Designing a minibinder for a bacterial nucleotidyltransferase domain

The binder covers a surface of helices, strands and loops on a bacterial nucleotidyltransferase domain-containing protein, where charged side chains border an exposed hydrophobic patch. Structures and changes in binding are all computed here, and none is measured.

Target sequence: MPGGKKVNLSEATVQEIVGRILSASDPEKIIIFGSAATGTMDADSDIDVLVVSRCLYDARKQRRKLAEALLDIGYPIDLVLISSEWFDESKDVIGGIAYPANKYGKVVYDAA

Starting 64-residue binder: SLIEIFPATIAAIAAVENPRIRRRVRKFAQREFAAKDGYLILKELYELVKNKDYDGALELIRQN

Co-folded model of the target and the binder:
Amino acid sequence: MPGGKKVNLSEATVQEIVGRILSASDPEKIIIFGSAATGTMDADSDIDVLVVSRCLYDARKQRRKLAEALLDIGYPIDLVLISSEWFDESKDVIGGIAYPANKYGKVVYDAA
Amino acid sequence: SLIEIFPATIAAIAAVENPRIRRRVRKFAQREFAAKDGYLILKELYELVKNKDYDGALELIRQN
Repeated sequence: MPGGKKVNLSEATVQEIVGRILSASDPEKIIIFGSAATGTMDADSDIDVLVVSRCLYDARKQRRKLAEALLDIGYPIDLVLISSEWFDESKDVIGGIAYPANKYGKVVYDAA
Repeated sequence: SLIEIFPATIAAIAAVENPRIRRRVRKFAQREFAAKDGYLILKELYELVKNKDYDGALELIRQN
């Protein structure tokens, strides 16, 4: 039953997510998007997280590894991995995750 | 190419009547598009959804 209780994602939770991802990978950027970025989260919402990496080998395996590291954050994490090159090339494709992440996402880590 | 197959896949998914199936296959398609090396998986998903083979689509998702 969404809509009855609004949830704000704390800075401490954001930094814990970032810290765990950095411990298990070497990303260029981490972007939170979707309802967590727009302030419309409720108790049933997933946290949408895009991990942008310069070198992305075997994205499915790396996604599973990172998802395991994030299991006990207290929220379900919807995790997607993308290479830096593909993020730049595909950020204008409507319907792709890079498009909303680029337009409306909150960059919570940037190696640059 | 991914740039060609992905919009076609999204359009086919939009026609799925069951909203839970529609959401699950859409999120999978978006994830595989982000991976860039998912062309064959997206092409397979497209054909399954276009032919209304939702059991096949869900099995493809479970395998990947």

Each round makes one or more replacements in the binder and compares the result with the template, the best design so far.

True or false: Phe6Val/Gly38Tyr/Ile41His weakens predicted binding? True, and greatly. In the template, Phe6 in the binder's first helix covers target Val93, Gly95 and Gly96, while Gly38 and Ile41 only graze target Arg60. The variant cannot be placed reliably. Valine may be too short to cover that loop, but any of the replacements could be responsible.

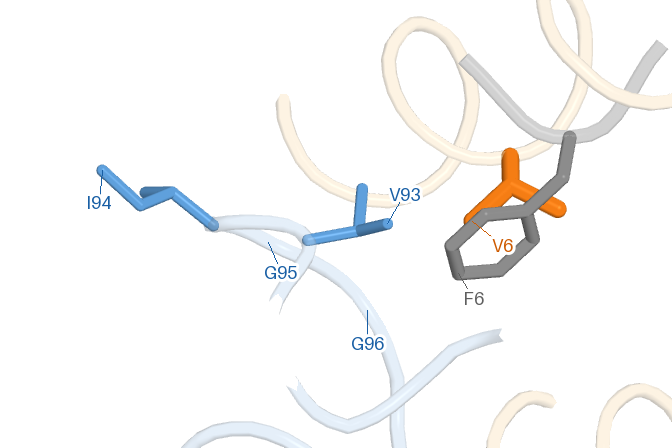
Phe6Val beside target Val93, Gly95 and Gly96, with the old side chain gray, the new one orange and target residues blue. Only one of the repeated predictions is pictured each time, with dashes for its possible hydrogen bonds; the text counts only contacts that most of the models share.

What is Arg31Phe/Phe33Asp/Ile41Asp likely to do to binding? Likely diminish it sharply. In the binder's second helix, Arg31 lies against target Arg63, and Phe33 rests on target Trp86, Ser90 and Val93, its backbone hydrogen-bonding to Trp86. No dependable complex emerges. Aspartate should suit that largely hydrophobic patch poorly, though its effect is not isolated.

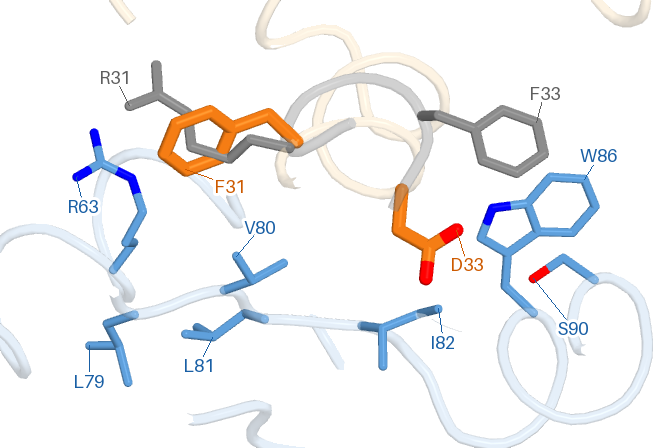
Phe33Asp and Arg31Phe near target Arg63 and Trp86, with the variant laid onto the template's pose.

Can you tell if Glu32Gln/Phe33Tyr/Ile41Trp compromises binding? Yes, predicted binding falls. Neutral Gln32 gives up the glutamate's salt bridge to target Arg60. Tyr33 keeps its hold on target Trp86 but leaves Ser90 and Val93. Trp41 now leans on Arg60, yet the binder also loses its Asp37 bridge to Arg60, its Ile3 contact with Trp86 and its Phe6 contact with Val93. The new contact apparently cannot repay these losses.

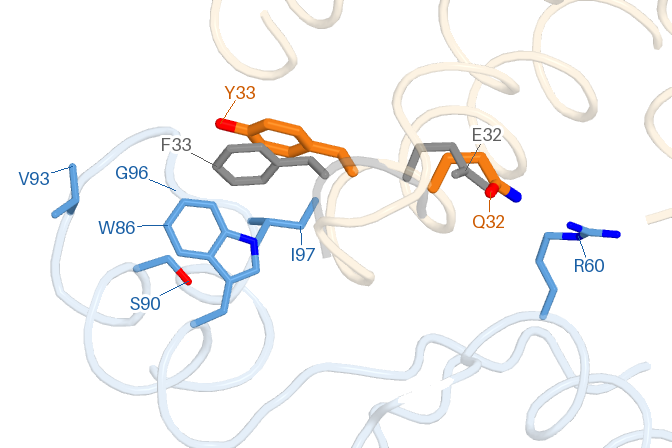
Phe33Tyr and Glu32Gln with target Arg60, Trp86, Ser90 and Val93.

True or false: Ile3Arg/Phe6Val/Phe33Leu makes a weaker binder? True, the prediction is far weaker. The original residues together cover the target's patch around Trp86 and Val93, and the variant finds no convincing position. Losing both aromatic rings is a plausible cause, although blame cannot be divided.

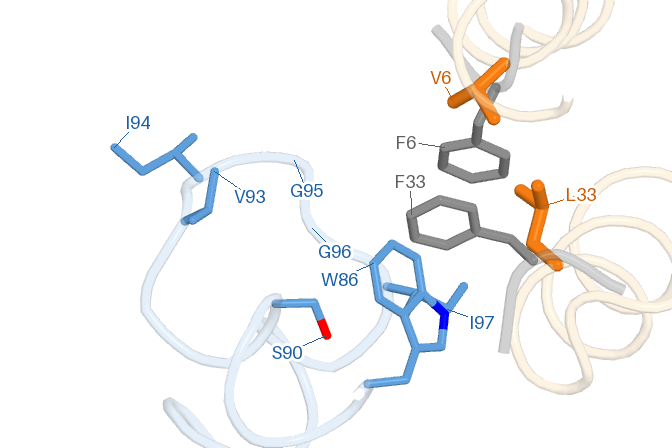
Phe33Leu and Phe6Val near target Trp86, Val93 and Gly95.

What is Arg31Ala likely to do to binding? Likely diminish it. Removing a positive charge beside target Arg63 sounds helpful, but the binder's arginine also lies against that residue, and with alanine the placement becomes uncertain. The contact seems to be worth more than the repulsion costs.

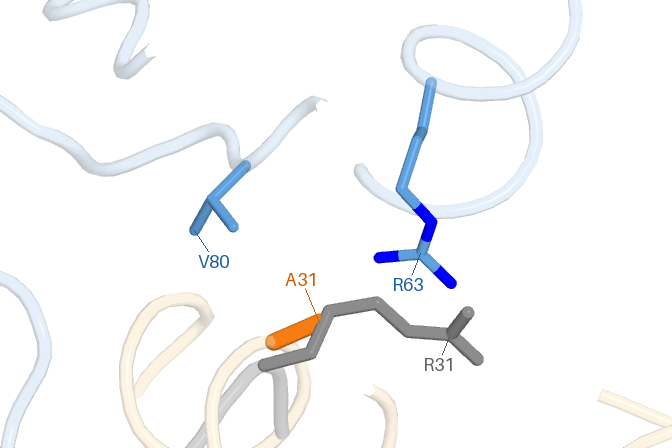
Arg31Ala beside target Arg63 and Val80.

Does Arg31Lys/Ala34Gly/Ile41Glu compromise binding? Yes, severely, according to the prediction. The template's Ala34 touches target Ile82, and glycine both removes that methyl group and tends to loosen helices. Lysine keeps the charge of Arg31 without its flat tip. With no trustworthy complex to inspect, these remain possible explanations.

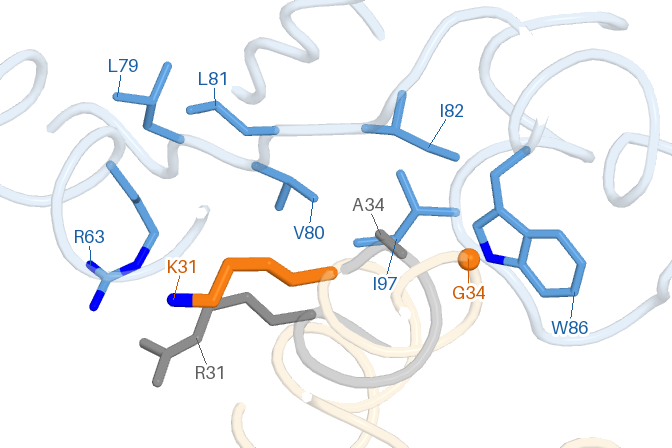
Arg31Lys and Ala34Gly near target Arg63 and Ile82, with the variant laid onto the template's pose.

True or false: Gly38Trp weakens predicted binding? True. The glycine, in a binder loop, scarcely reaches target Arg60. Tryptophan settles against it, but neighboring binder Asp37 loses its salt bridge to that arginine, which appears to be a poor exchange.

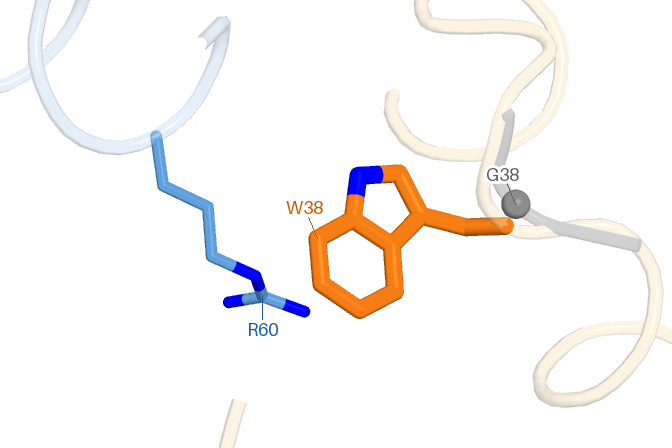
Gly38Trp beside target Arg60.

What is Gly38Arg likely to do to binding? Likely diminish it. The new arginine brings a like charge close to target Arg60, and the Asp37 bridge disappears again. Binder Ile3 takes over from Phe6 at target Val93, and the backbone of binder Asn64 gains a hydrogen bond to Arg60. Since tryptophan also breaks the bridge, bulk or the loss of glycine's flexibility may matter beyond charge.

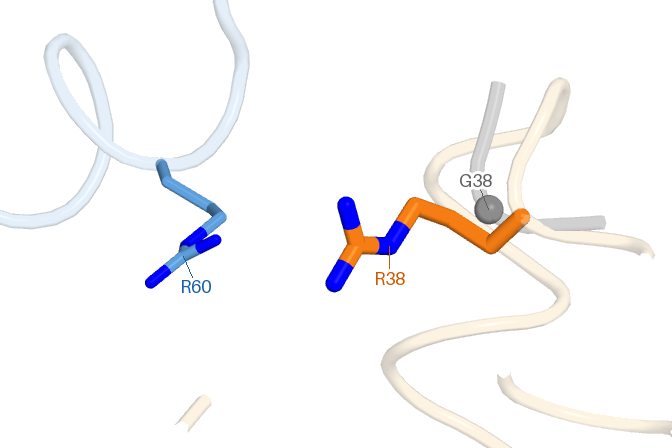
Gly38Arg beside target Arg60.

Can you tell if Ala34Glu compromises binding? Yes, the expected loss is large. Alanine sits against target Ile82, whereas the glutamate variant has no credible bound arrangement. A longer, charged side chain probably fits badly in this close hydrophobic spot.

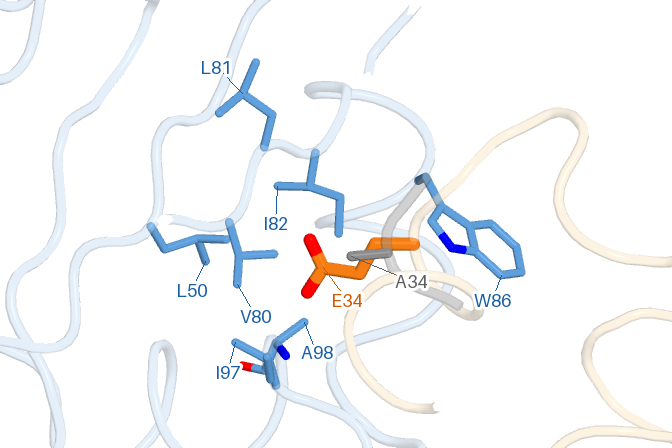
Ala34Glu near target Val80, Ile82 and Trp86, with the variant laid onto the template's pose.

True or false: Ala35Glu makes a weaker binder? False, it is predicted to be stronger, and it becomes the template. Alanine only brushes target Ala59 and Leu81. Glutamate lies against both and against Arg63, forms a salt bridge with Arg63, and hydrogen-bonds to the backbone of Leu81. Just one step along the helix from position 34, an acid evidently finds both room and partners.

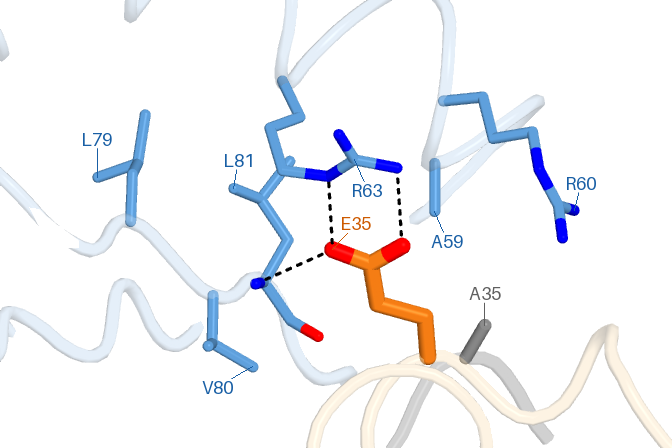
Ala35Glu among target Ala59, Arg63 and Leu81.

What is Arg31Phe alone likely to do to binding? Likely diminish it greatly. In the new template, Arg31 touches target Val80 as well as Arg63. Phenylalanine could in principle suit both, yet the variant cannot be positioned with confidence. A rigid ring may be unable to follow the arginine's path.

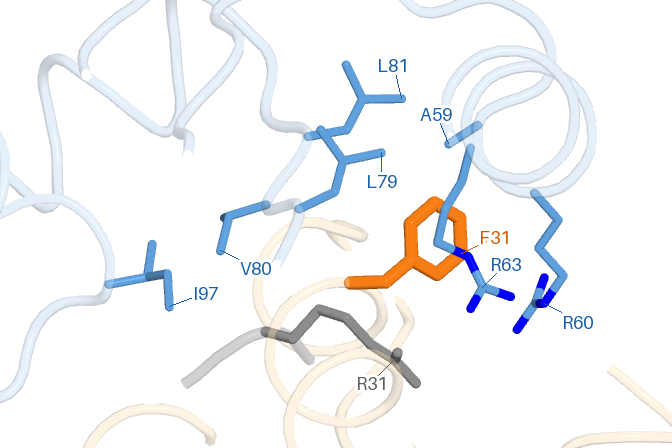
Arg31Phe near target Arg63, Leu79 and Val80.

Does Arg31Glu/Glu35Val/Lys36Arg compromise binding? Yes, modelled binding drops steeply. Despite its opposite charge, Glu31 only skims target Arg63 and Leu79. Val35 touches target Ala59 and Arg60 but forfeits the Arg63 bridge and the Leu81 contacts. Arg36 stays on target Trp86 and adds bridges to Glu85 and Glu89, while binder Phe33 gains target Gly96 and Phe6 loses Val93. The losses around Arg63 probably dominate.

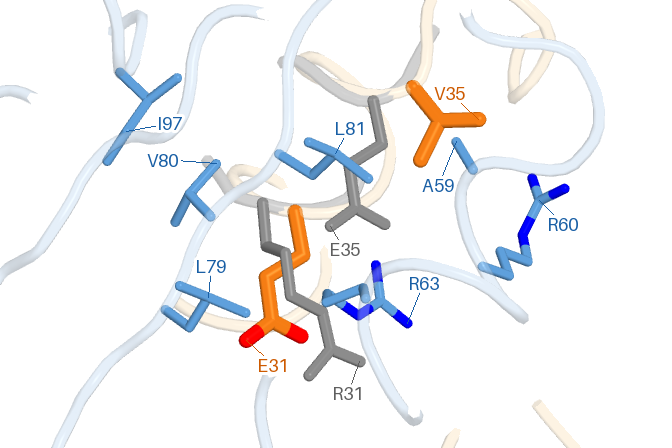
Glu35Val and Arg31Glu near target Ala59, Arg60, Arg63 and Leu81.

True or false: Ile3Lys/Ile10Met/Leu58Lys weakens predicted binding? False, it strengthens it, and all these replacements enter the template. Lys3 preserves the isoleucine's contact with target Trp86 and adds a hydrogen bond to the backbone of Glu89, as suits a hydrocarbon chain with a polar tip. Binder Phe33 also gains target Gly96. Position 10 still just grazes target Gly95, and position 58 has no lasting contact. Lys3 is the likeliest contributor, but is not tested alone.

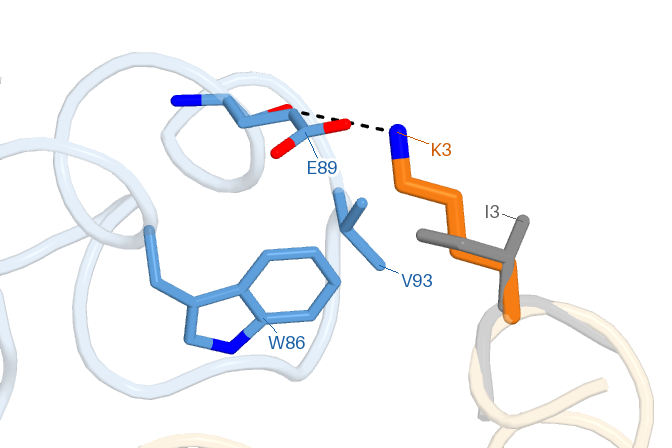
Ile3Lys with target Trp86, Glu89 and Val93.

What is Lys27Met likely to do to binding? Likely diminish it. This lysine in the binder's second helix bridges target Asp46 and Asp78. Methionine, similar in length but uncharged, hardly touches Asp78. Binder Glu35 also loses its Leu81 contacts and its close fit against Arg63, suggesting that the lysine's charge helps seat the whole helix.

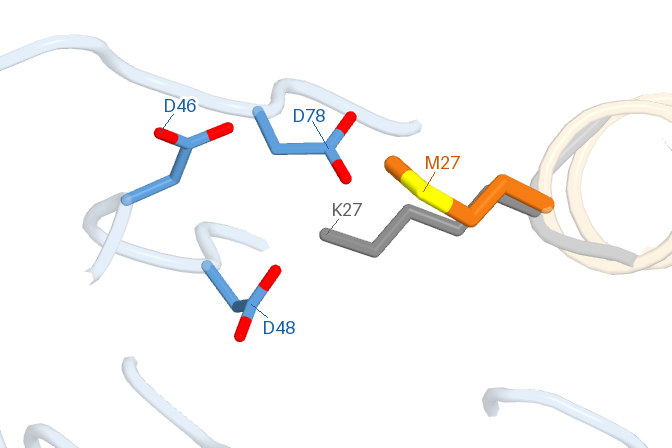
Lys27Met near target Asp46, Asp48 and Asp78.

Can you tell if Gln63His compromises binding? No, predicted binding is about the same, and the template stays. Near the binder's end, glutamine only brushes target Arg64, and histidine makes no persistent contact, so little seems to be at stake.

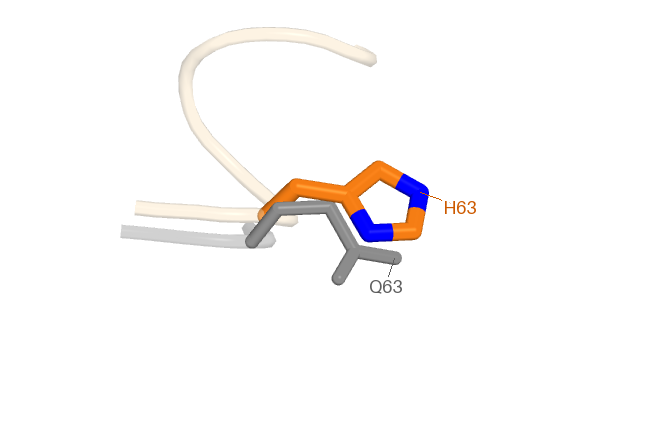
Gln63His, with no target residue close enough to be drawn.

True or false: Arg31Tyr makes a weaker binder? True, much weaker in the prediction. Arginine's fit against target Arg63 and Val80 gives way to an unresolved placement. As with phenylalanine, a ring seems a poor substitute, even with a hydroxyl added.

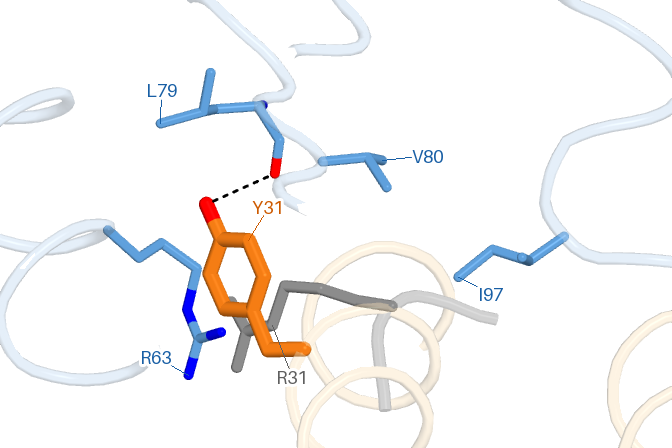
Arg31Tyr near target Arg63 and Val80.

What is Pro7Ala/Asn18Asp/Lys36Gly likely to do to binding? Likely enhance it, and this variant becomes the template. Positions 7 and 18 make no regular target contact before or after. Gly36, in a loop, gives up the lysine's contact with target Trp86, while binder Lys3 gains target Val93. The contacts do not really explain the improvement. Alanine may steady the first helix, or glycine may ease the turn.

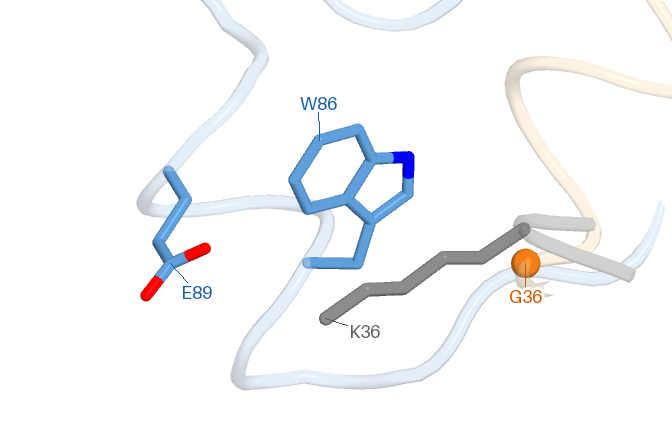
Lys36Gly near target Trp86 and Glu89.

Does Lys27Arg/Arg31Gln/Glu35Asp compromise binding? Yes, the computed loss is large. Arg27 keeps the bridge to target Asp78 but loses Asp46. Gln31 touches target Arg63 but no longer Val80. The shorter Asp35 still bridges Arg63 but leaves Ala59 and Leu81. Binder Met10 gains target Gly95, while Asn64 loses a hydrogen bond to Arg60. Although no single replacement can be blamed, reach and shape appear to matter alongside charge.

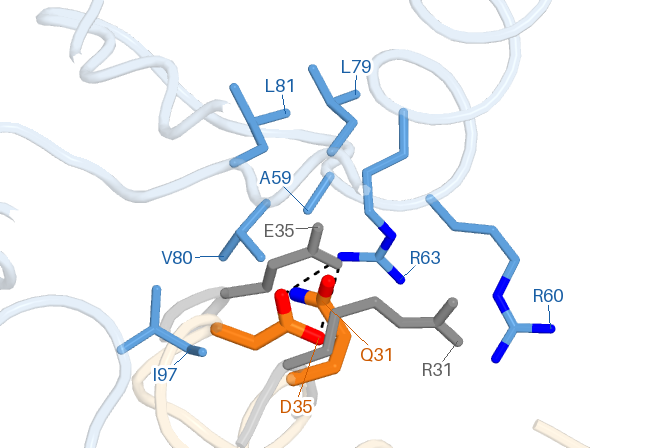
Glu35Asp and Arg31Gln near target Ala59, Arg63, Val80 and Leu81.

The best design overall carries Ile3Lys/Pro7Ala/Ile10Met/Asn18Asp/Ala35Glu/Lys36Gly/Leu58Lys. It is predicted to bind far better than the starting binder, with a confidently modelled interface.

Final binder: SLKEIFAATMAAIAAVEDPRIRRRVRKFAQREFAEGDGYLILKELYELVKNKDYDGAKELIRQN

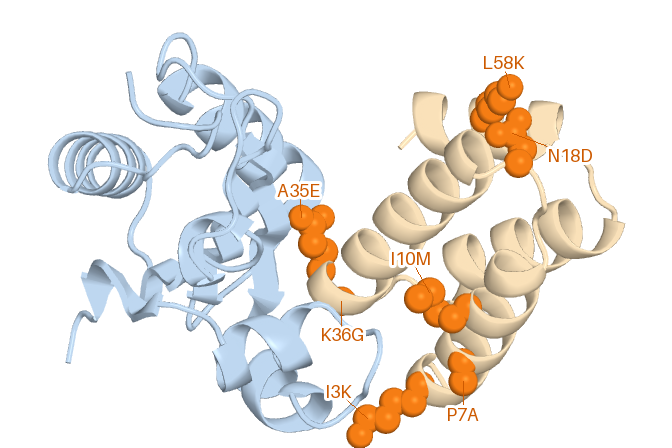
The final complex, with the target pale blue, the binder pale orange and side chains that differ from the start as orange spheres.

On the target's hydrophobic patch, the predictions favor keeping Phe6 over Val93, Gly95 and Gly96, and Phe33 against Trp86, Ser90, Val93 and Gly96, though these rings are only ever replaced alongside other residues. Binder Leu2 and Lys3 add cover on Trp86, with Lys3 also reaching the backbone of Glu89. Binder Gln30, never varied, rests on target Ile97 and hydrogen-bonds to the backbone of Gly95.

On the charged side, they favor lysine at position 27 for target Asp46 and Asp78, and glutamate at 35, long enough to touch Ala59 and Leu81 while bridging Arg63. Position 31 does best as arginine against target Arg63 and Val80, despite the like charge. Binder Asn64 supplies the final design's hydrogen bonds to target Arg60.

The predictions argue against a ring or alanine at 31, a neutral side chain at 27, glutamate at 34 and bulk at 38. They favor side chains that match both the shape and the chemistry of their site, without displacing their neighbors' contacts.